# Tuning an antibody against a pentapeptide repeat protein

The surface this antibody covers is a patchwork of loops and a short helical stretch, with an exposed phenylalanine and methionine lying among several arginines and a pair of acidic side chains. It belongs to a pentapeptide repeat-containing protein from Gammaproteobacteria. Every structure and effect described here comes from computer prediction rather than measurement.

The target sequence: SDLAGGDFRGLDLRLLDAARVDFSDAYFRGADLRGVDLREARLEGASLAHAQISGTYFPLRLAPDEIRMSVNFGTRLRYLPEP

The starting antibody Fv: VH: EVKLEESGGGLVQPGGSMKLSCAASGFDFSRYPMDWVRQSPEKGLEWVAEIDTKAYNYAIHYAESVKGRFTVSRDDSKSSVYLQMNSLRAEDTGIYYCSGYVLYYWGQGTLVTVSA VL: QVVLTQSPGIMSASPGEKVTITCSASSSVDFVYWFQQKPGTSPKLWIYSTSDLKSGVPARFRGSGSGTSYSLTISRMEAEDAATYYCQQIDEHPITFGGGTKLEIK

The two are predicted to dock like this:
């Protein structure tokens, strides 16, 4: 489904089924994403400021440092360039 | 302790060239984009350029006011970022700051004066 | 590009007064940074990610806002708070700053 630009700030999303969901440019500030499987979601441009991400599975093209910067500062997630 | 130390500023004539350097320590320099920001009384704080990491192919962005005249580069082995400034104009006068770790850390700046 | 407009440009406050400085964005951003600058020194990051105080910043400072409207608040003005404050967005390039608010004591 298409949830691009969506506002999920502060929500408890621990039971979210994120398979094939488009979260491009979405706002997850303060959201609880613990244990959520985001590997098949689209997250380019999404922001994770202060999100709880323990045990969260991210798409492989999102570098760990990019995720950390977004959690710490709120920067928009960027995928690594394709090989 | 994080340190960013700019150098290379000074007096230069309009149309001239100058290269600024910034040496960083105290954080993992190669993992973060680096930025140049300048400040003048007339324009306040103005972002100038950004250079990304190797993982993002050292992607570069410039302010429109400097595009084509300035070149940003980095040397991860020396934890340094550089700004080559060509075709300098009076409006380029200002204090130039190096910034890193998502604009979290700032140096003390180096003064560039472009005057006849 | 995103234009940040700060208000007021200059203000004075007595010790103990509450101070509020605003930053208005021409289009929505997710967060702003705030910088404090005293004469003769570089800008110092004061508040990041809208509301997070940088280490060493007194607890009397508070950042808030969302979308196009952000503010920096000092609950009780102190003499050392006199400075110029700048907001900044890094949501999109070009990175932009507000024009600054000069805060004076008394």
């Amino acid at each position: 489904s298409d949830l691009a630009g969506g506002d999920f700030r502060g929500l408890d999303l621990r039971l979210l089924d994120a398979a094939r969901v488009d979260f491009s440019d979405a706002y997850f500030r303060g959201a609880d994403l613990r244990g959520v499987d985001l590997r098949e979601a689209r997250l380019e441009g999404a922001s994770l400021a202060h999100a709880q991400i323990s045990g969260t599975y991210f798409p492989l093209r999102l570098a760990p440092d990019e995720i950390r910067m977004s959690v710490n500062f709120g920067t928009r997630l960027r995928y690594l360039p394709e090989p | 302790e994080v340190k960013l130390e700019e150098s290379g500023g000074g007096l230069v004539q309009p149309g001239g060239s100058m290269k600024l350097s910034c040496a960083a320590s105290g954080f993992d320099f190669s993992r973060y984009p680096m930025d140049w920001v300048r400040q003048s009384p007339e324009k306040g704080l103005e972002w100038v350029a950004e250079i990304d990491t190797k993982a993002y192919n050292y992607a570069i962005h410039y302010a429109e006011s400097v595009k084509g005249r300035f070149t940003v580069s980095r040397d991860d082995s020396k934890s340094s970022v550089y700004l080559q400034m060509n075709s300098l104009r009076a409006e380029d006068t200002g204090i130039y700051y190096c910034s890193g770790y998502v604009l979290y850390y700032w140096g003390q700046g180096t003064l560039v004066t472009v005057s006849a | 590009q995103v234009v940040l407009t700060q208000s007021p440009g200059i203000m004075s406050a007595s010790p103990g007064e509450k101070v509020t400085i605003t930053c208005s964005a021409s289009s929505s951003v997710d967060f702003v940074y705030w910088f404090q600058q005293k004469p003769g020194t570089s800008p110092k990051l004061w508040i990041y990610s809208t509301s997070d105080l940088k280490s060493g910043v007194p607890a009397r400072f508070r950042g808030s806002g969302s979308g196009t409207s952000y503010s920096l608040t000092i609950s009780r003005m102190e003499a050392e708070d006199a400075a110029t404050y700048y907001c900044q967005q890094i949501d999109e390039h070009p990175i932009t700053f507000g024009g600054g608010t000069k805060l004076e004591i008394k």

Antibody residues carry the prefix H: for the heavy chain or L: for the light chain, and are numbered sequentially along each chain. Target residues have no prefix. Each step makes one change to the working design, the best design found up to that point.

## 1. What does L:Ile90Asn do in CDR-L3?

Prediction: The variant ranks far lower than the starting design and is dropped. L:Ile90 only grazes Thr75, yet with asparagine the antibody cannot be placed reliably on the target. So slight a contact does not explain the loss; the hydrophobic side chain may help support its own loop.

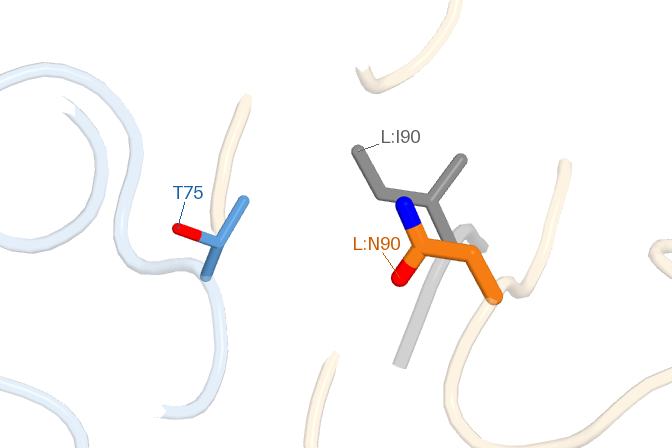
L:Ile90Asn beside Thr75, with the old side chain in gray, the new one in orange and the target in blue. The close-ups each come from a single predicted structure, whose polar contacts are dashed; the text goes by what most predictions agree on, which may be fewer bonds.

## 2. How does H:Asp52Asn fare in CDR-H2?

Prediction: Predicted binding is sharply reduced. H:Asp52 forms a salt bridge with Arg78. Asparagine has nearly the same shape but no charge, and its amide may be a poor partner for arginine. The modelled complex is too uncertain to show whether the missing charge is the cause.

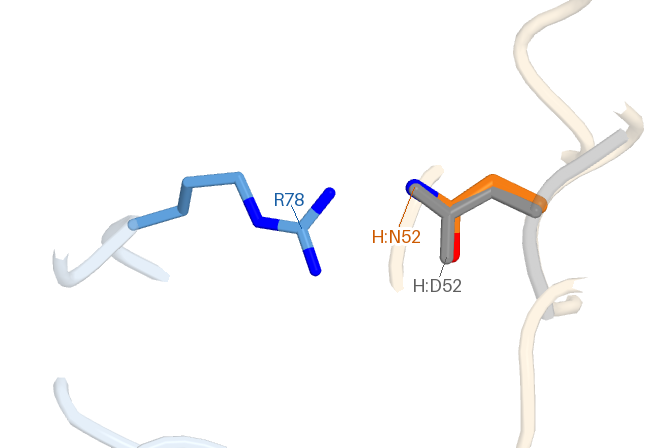
H:Asp52Asn next to the target's Arg78.

## 3. What comes of a larger ring in CDR-L1, with L:Phe31Trp?

Prediction: This variant is expected to be a much weaker binder. L:Phe31 lies against Gly74 and Thr75, while the tryptophan version has no dependable binding arrangement. A plausible reading is that a double ring is too bulky so close to the target's backbone.

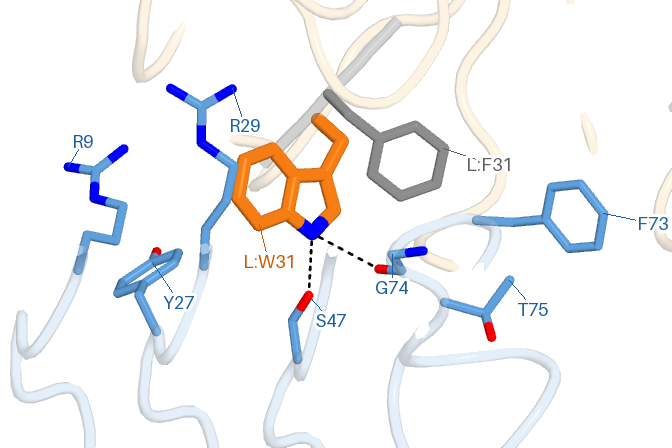
L:Phe31Trp with nearby target residues, including Arg29, Gly74 and Thr75.

## 4. What is the effect of H:Tyr104Leu in CDR-H3?

Prediction: The change is expected to hurt. H:Tyr104 rests against Phe73, and with leucine the antibody's position becomes uncertain. Leucine is hydrophobic but lacks a broad, flat face, which suggests that the aromatic ring matters here.

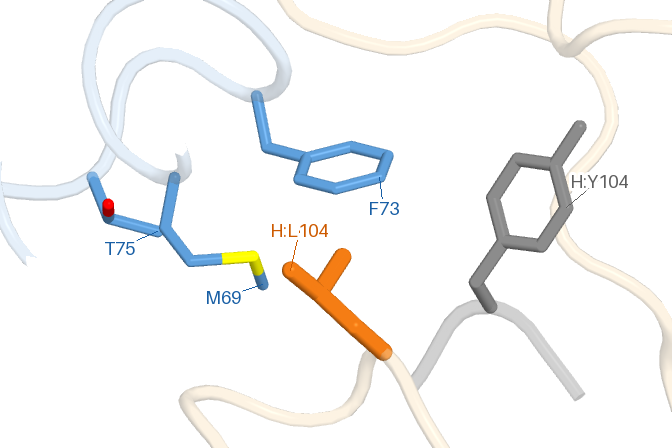
H:Tyr104Leu near Met69, Phe73 and Thr75.

## 5. What happens when H:Tyr56Gly removes a CDR-H2 side chain?

Prediction: The predicted effect is strongly negative. H:Tyr56 hydrogen-bonds to Glu66 and lies across Arg78, Leu80 and Pro81. The glycine variant yields no trustworthy complex, probably because it gives up that contact surface and also makes the loop more flexible.

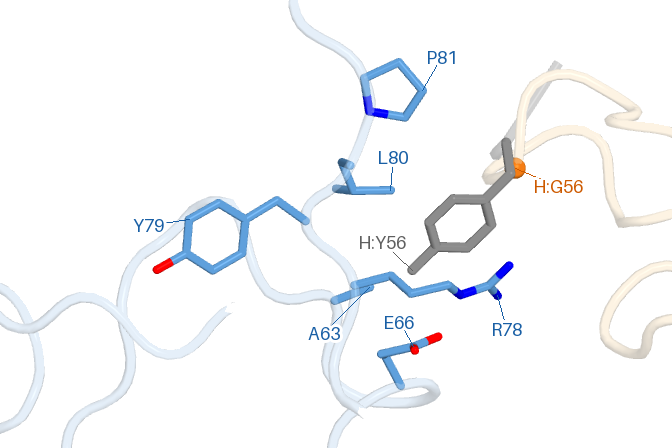
H:Tyr56Gly laid onto the earlier design's pose, near Glu66, Arg78, Leu80 and Pro81.

## 6. How does L:Phe31Leu compare in CDR-L1?

Prediction: It ranks higher and becomes the working design. Leucine still touches Gly74 but no longer Thr75, and L:Ser49 loses its hydrogen bond to the Phe73 backbone. These losses do not explain the gain. Taken with the tryptophan result, it suggests that a smaller side chain fits this spot more comfortably.

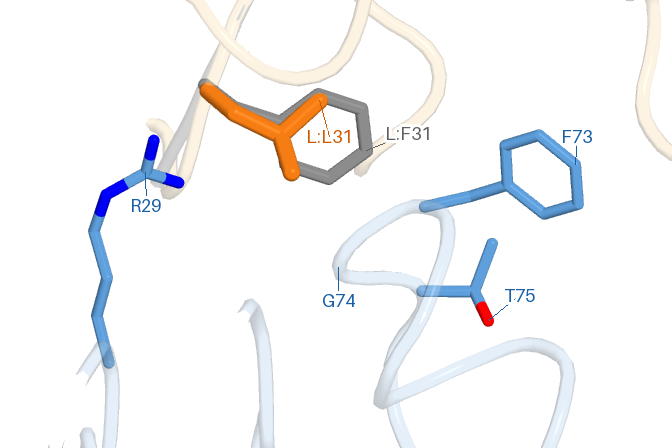
L:Phe31Leu among Arg29, Phe73, Gly74 and Thr75.

## 7. What follows from shortening a CDR-L3 side chain with L:Ile90Val?

Prediction: Predicted binding is reduced, so isoleucine stays. Its faint contact with Thr75 gives way to no consistent contact at all. Elsewhere, L:Ser49 gains a hydrogen bond to His50 and H:Tyr56 loses touch with Pro81. Since asparagine also ranks lower, both the size and the hydrophobicity of isoleucine may count.

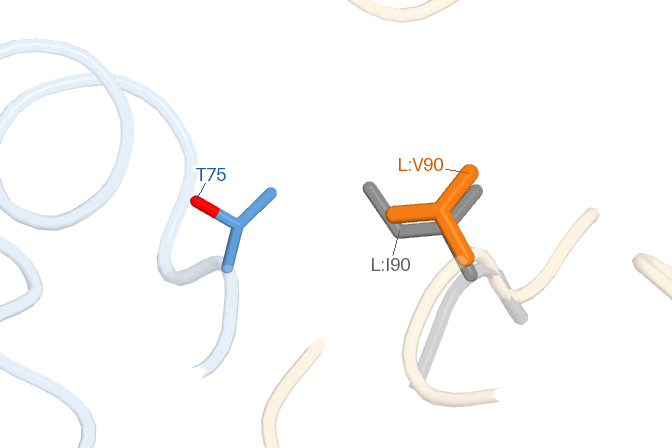
L:Ile90Val alongside Thr75.

## 8. Where does L:Asp91Ala, next door in CDR-L3, rank?

Prediction: It ranks lower than the working design. L:Asp91 sits against Arg76 and forms a salt bridge with it, whereas alanine hardly reaches that arginine. Losing the charge pair is the likeliest cause.

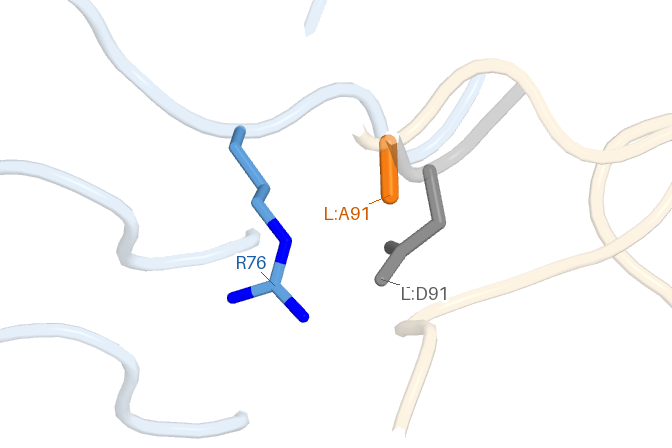
L:Asp91Ala facing Arg76.

## 9. What does removing a hydroxyl from CDR-H3 with H:Tyr101Phe do?

Prediction: The predicted effect is negative. Both rings contact Phe73, and the differences appear elsewhere. Among them, H:Val102 reaches Thr75 and L:Tyr33 hydrogen-bonds to the Phe73 backbone, while H:Tyr56 loses Pro81 and L:Ser49 loses a hydrogen bond to Arg29. This mixed picture offers no clear explanation.

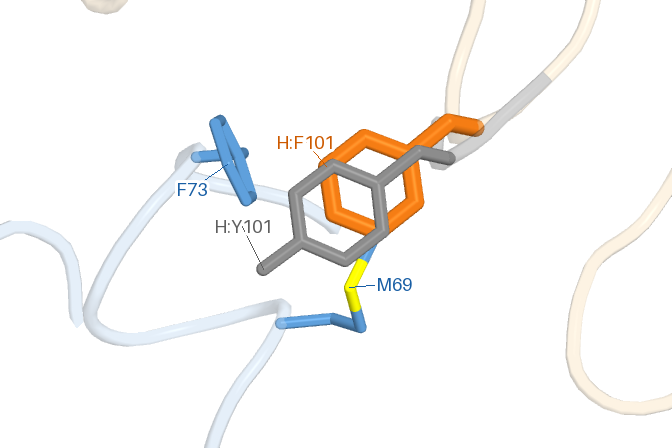
H:Tyr101Phe with Met69 and Phe73.

## 10. How does a charge in CDR-H3 fare, with H:Tyr104Arg?

Prediction: A much weaker binder is expected. Arginine still lies against Phe73, and new contacts include a hydrogen bond from H:Tyr32 to Arg68. However, L:Leu31 leaves Gly74, and L:Ser49 and L:Ser51 lose hydrogen bonds to Arg29. As with leucine, the missing ring may be the problem, perhaps made worse by a positive charge near an arginine-rich surface.

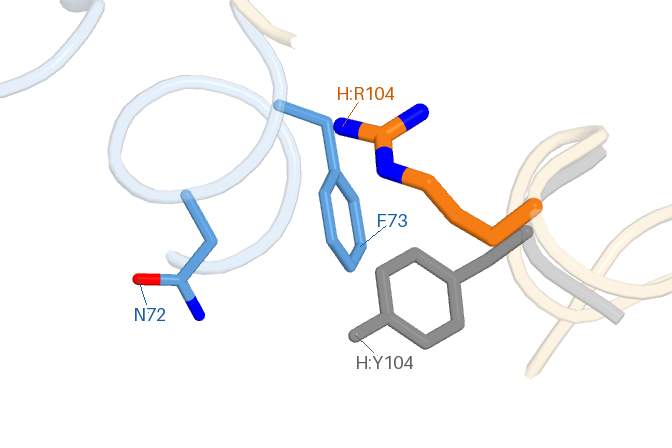
H:Tyr104Arg beside Asn72 and Phe73.

## 11. What happens when H:Asp52Leu makes a CDR-H2 position hydrophobic?

Prediction: Predicted binding is greatly improved, and the change joins L:Phe31Leu in the working design. Leucine trades the salt bridge with Arg78 for packing against the same residue. H:Tyr56 now reaches Tyr79, H:Val102 reaches Thr75, and L:Asp30 pairs with Arg9 as in the starting design. Meanwhile, L:Leu31 loses Gly74 and L:Ser49 loses its hydrogen bonds to Arg29.

Arginine has a hydrocarbon stem and a flat head, and nonpolar groups can rest on either. Leucine may exploit this, whereas asparagine gives up the charge without offering a hydrophobic surface in return.

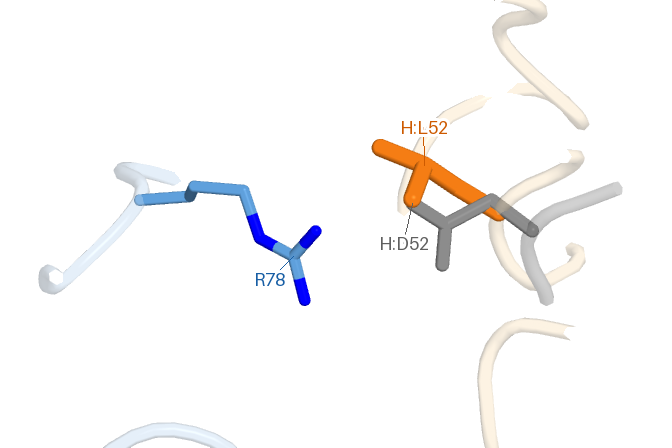
H:Asp52Leu next to Arg78.

## 12. What does L:Ser49Ile do in CDR-L2?

Prediction: The change is expected to help, and it is carried forward. In the design from step 11, serine hydrogen-bonds to the Phe73 backbone. Isoleucine instead nestles against Ala49, His50 and Phe73. Covering this patch with a branched hydrophobic side chain appears to be worth more than the hydrogen bond.

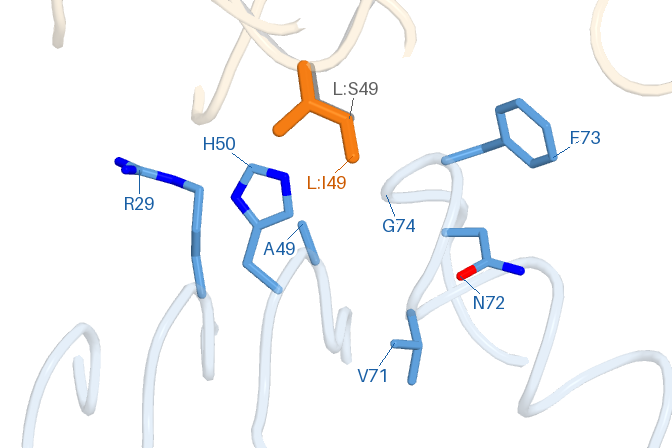
L:Ser49Ile with surrounding target residues, including Ala49, His50 and Phe73.

## 13. How does the larger ring of H:Tyr101Trp compare in CDR-H3?

Prediction: Predicted binding is essentially unchanged, and tyrosine stays. Tryptophan keeps the contact with Phe73, though L:Tyr48 loses its own. Tyrosine and tryptophan are both larger than phenylalanine and can both donate a hydrogen bond; either trait might explain why they outrank it.

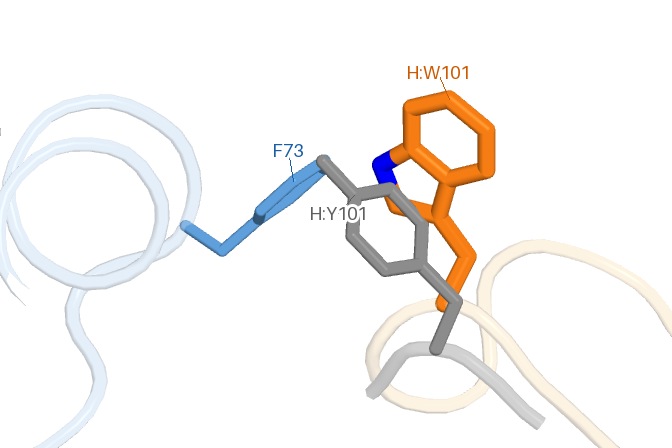
H:Tyr101Trp beside Phe73.

## 14. What is the effect of H:Pro33Tyr in CDR-H1?

Prediction: The predicted effect is about neutral, so the change is not kept. Proline only brushes Arg78, while tyrosine leans on it and hydrogen-bonds to Glu66. H:Tyr56 loses its own bond to Glu66, so the new tyrosine may simply take over an existing job.

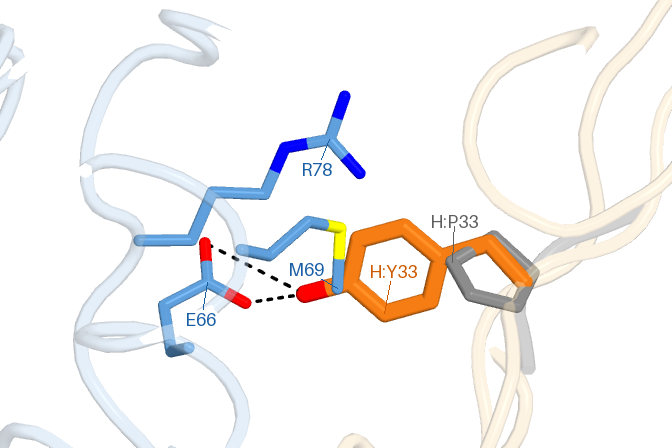
H:Pro33Tyr near Glu66, Met69 and Arg78.

## 15. What comes of moving a branch point in CDR-H2 with H:Leu52Ile?

Prediction: The variant ranks about level with the working design, which keeps leucine. Both side chains press against Arg78, suggesting that hydrophobic character matters more here than exact shape.

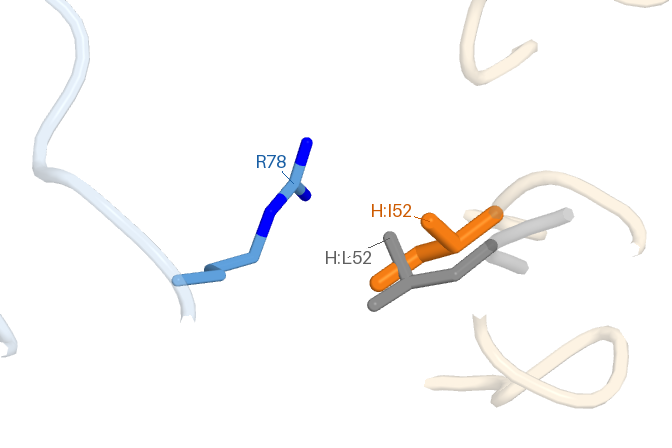
H:Leu52Ile alongside Arg78.

## 16. How does the framework change L:Tyr48Gln fare?

Prediction: It is expected to make little difference and is not adopted. Tyrosine contacts Phe73, whereas glutamine only skims Asn72. This ring seems dispensable, perhaps because CDR-H3 and L:Ile49 already cover Phe73.

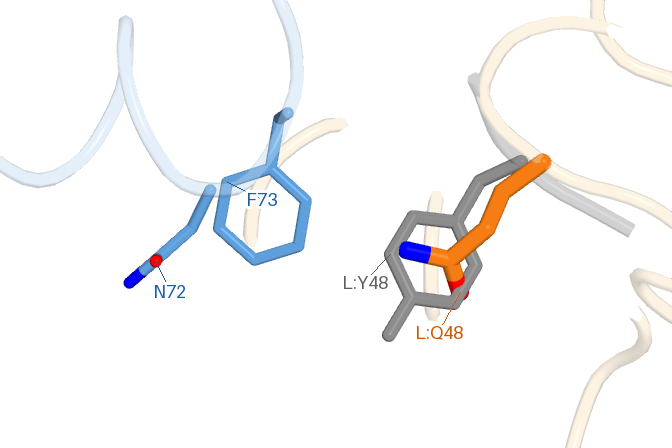
L:Tyr48Gln with Asn72 and Phe73.

## 17. What happens when L:Asp30Asn removes a charge from CDR-L1?

Prediction: The variant ranks far lower. Asparagine keeps the contact with Tyr27 and the hydrogen bond to Ser47, but loses the salt bridges to Arg9 and Arg29 and a backbone hydrogen bond to Arg29. L:Ile49 and L:Ser51 pick up hydrogen bonds to Arg29 and L:Leu31 returns to Gly74, while H:Tyr56 loses Tyr79 and L:Asp91 no longer rests on Tyr27. With the side chain's shape nearly preserved, charge is the probable reason.

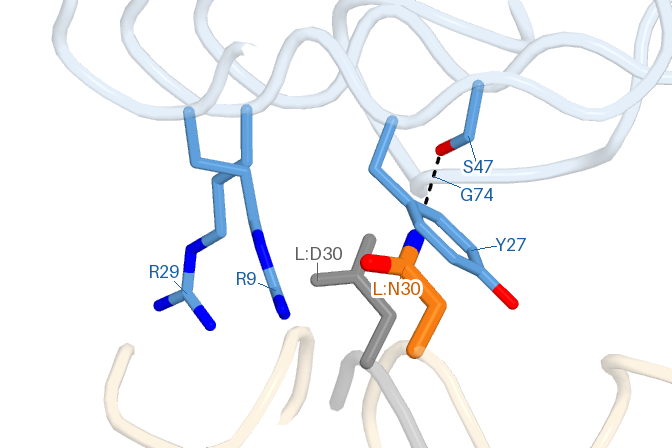
L:Asp30Asn among Arg9, Tyr27, Arg29, Ser47 and Gly74.

## 18. What does the smaller ring of H:Tyr56His do in CDR-H2?

Prediction: Predicted binding is roughly unchanged, and tyrosine is retained. Histidine gives up the hydrogen bond to Glu66 and the contact with Tyr79, but still lies on Arg78 and Leu80 and hydrogen-bonds to the Arg78 backbone. Set against glycine, this suggests that a ring over Arg78 and Leu80 is the main requirement.

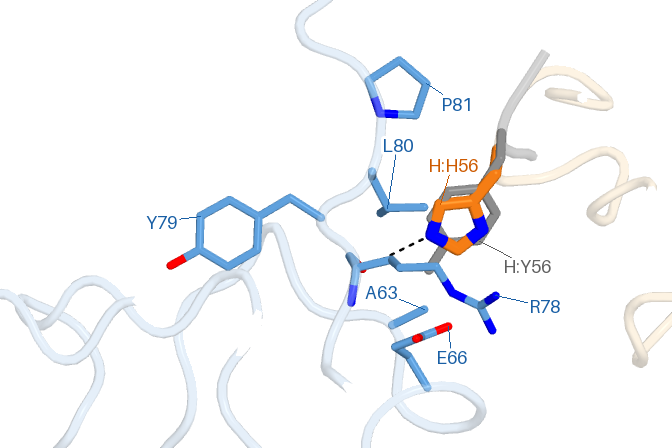
H:Tyr56His near Glu66, Arg78, Tyr79 and Leu80.

## The resulting design and what this target wants

The best design overall is L:Phe31Leu + H:Asp52Leu + L:Ser49Ile. It ranks far higher than the start, and its interface is modelled with confidence.

Its sequence: VH: EVKLEESGGGLVQPGGSMKLSCAASGFDFSRYPMDWVRQSPEKGLEWVAEILTKAYNYAIHYAESVKGRFTVSRDDSKSSVYLQMNSLRAEDTGIYYCSGYVLYYWGQGTLVTVSA VL: QVVLTQSPGIMSASPGEKVTITCSASSSVDLVYWFQQKPGTSPKLWIYITSDLKSGVPARFRGSGSGTSYSLTISRMEAEDAATYYCQQIDEHPITFGGGTKLEIK

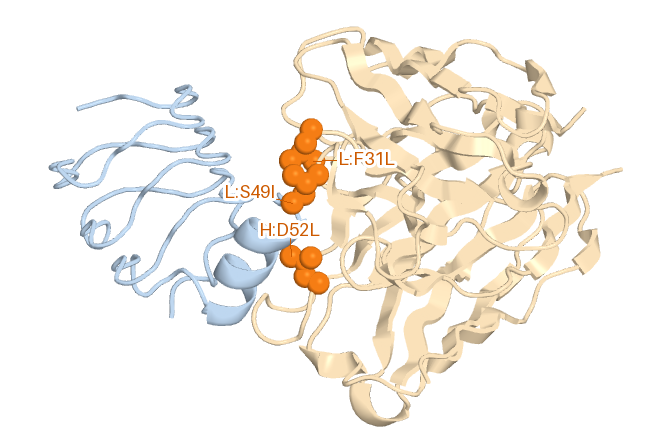
The whole final complex, with the target in pale blue, the antibody in pale orange and the side chains that differ from the start as orange spheres.

The predictions favor a hydrophobic enclosure around Phe73, built from H:Tyr101, H:Val102, H:Tyr104 and L:Ile49. Tyrosine is preferred over leucine or arginine at H:104, and tyrosine or tryptophan over phenylalanine at H:101. The neighboring ring at L:48 can give way to glutamine.

The target's arginines call for different partners. Aspartate is favored at L:30, facing Arg9 and Arg29, and at L:91, facing Arg76. For Arg78, the predictions prefer leucine or isoleucine at H:52 and a tyrosine or histidine ring at H:56. In the final model H:Glu50 forms a salt bridge with Arg78, so that charge still has a partner.

Near Gly74 and Thr75, the preferred residues are leucine at L:31 and isoleucine at L:90. The predictions argue against a bulky ring at L:31, a shorter or polar side chain at L:90, asparagine at H:52, glycine at H:56, and removing the negative charge at L:30 or L:91.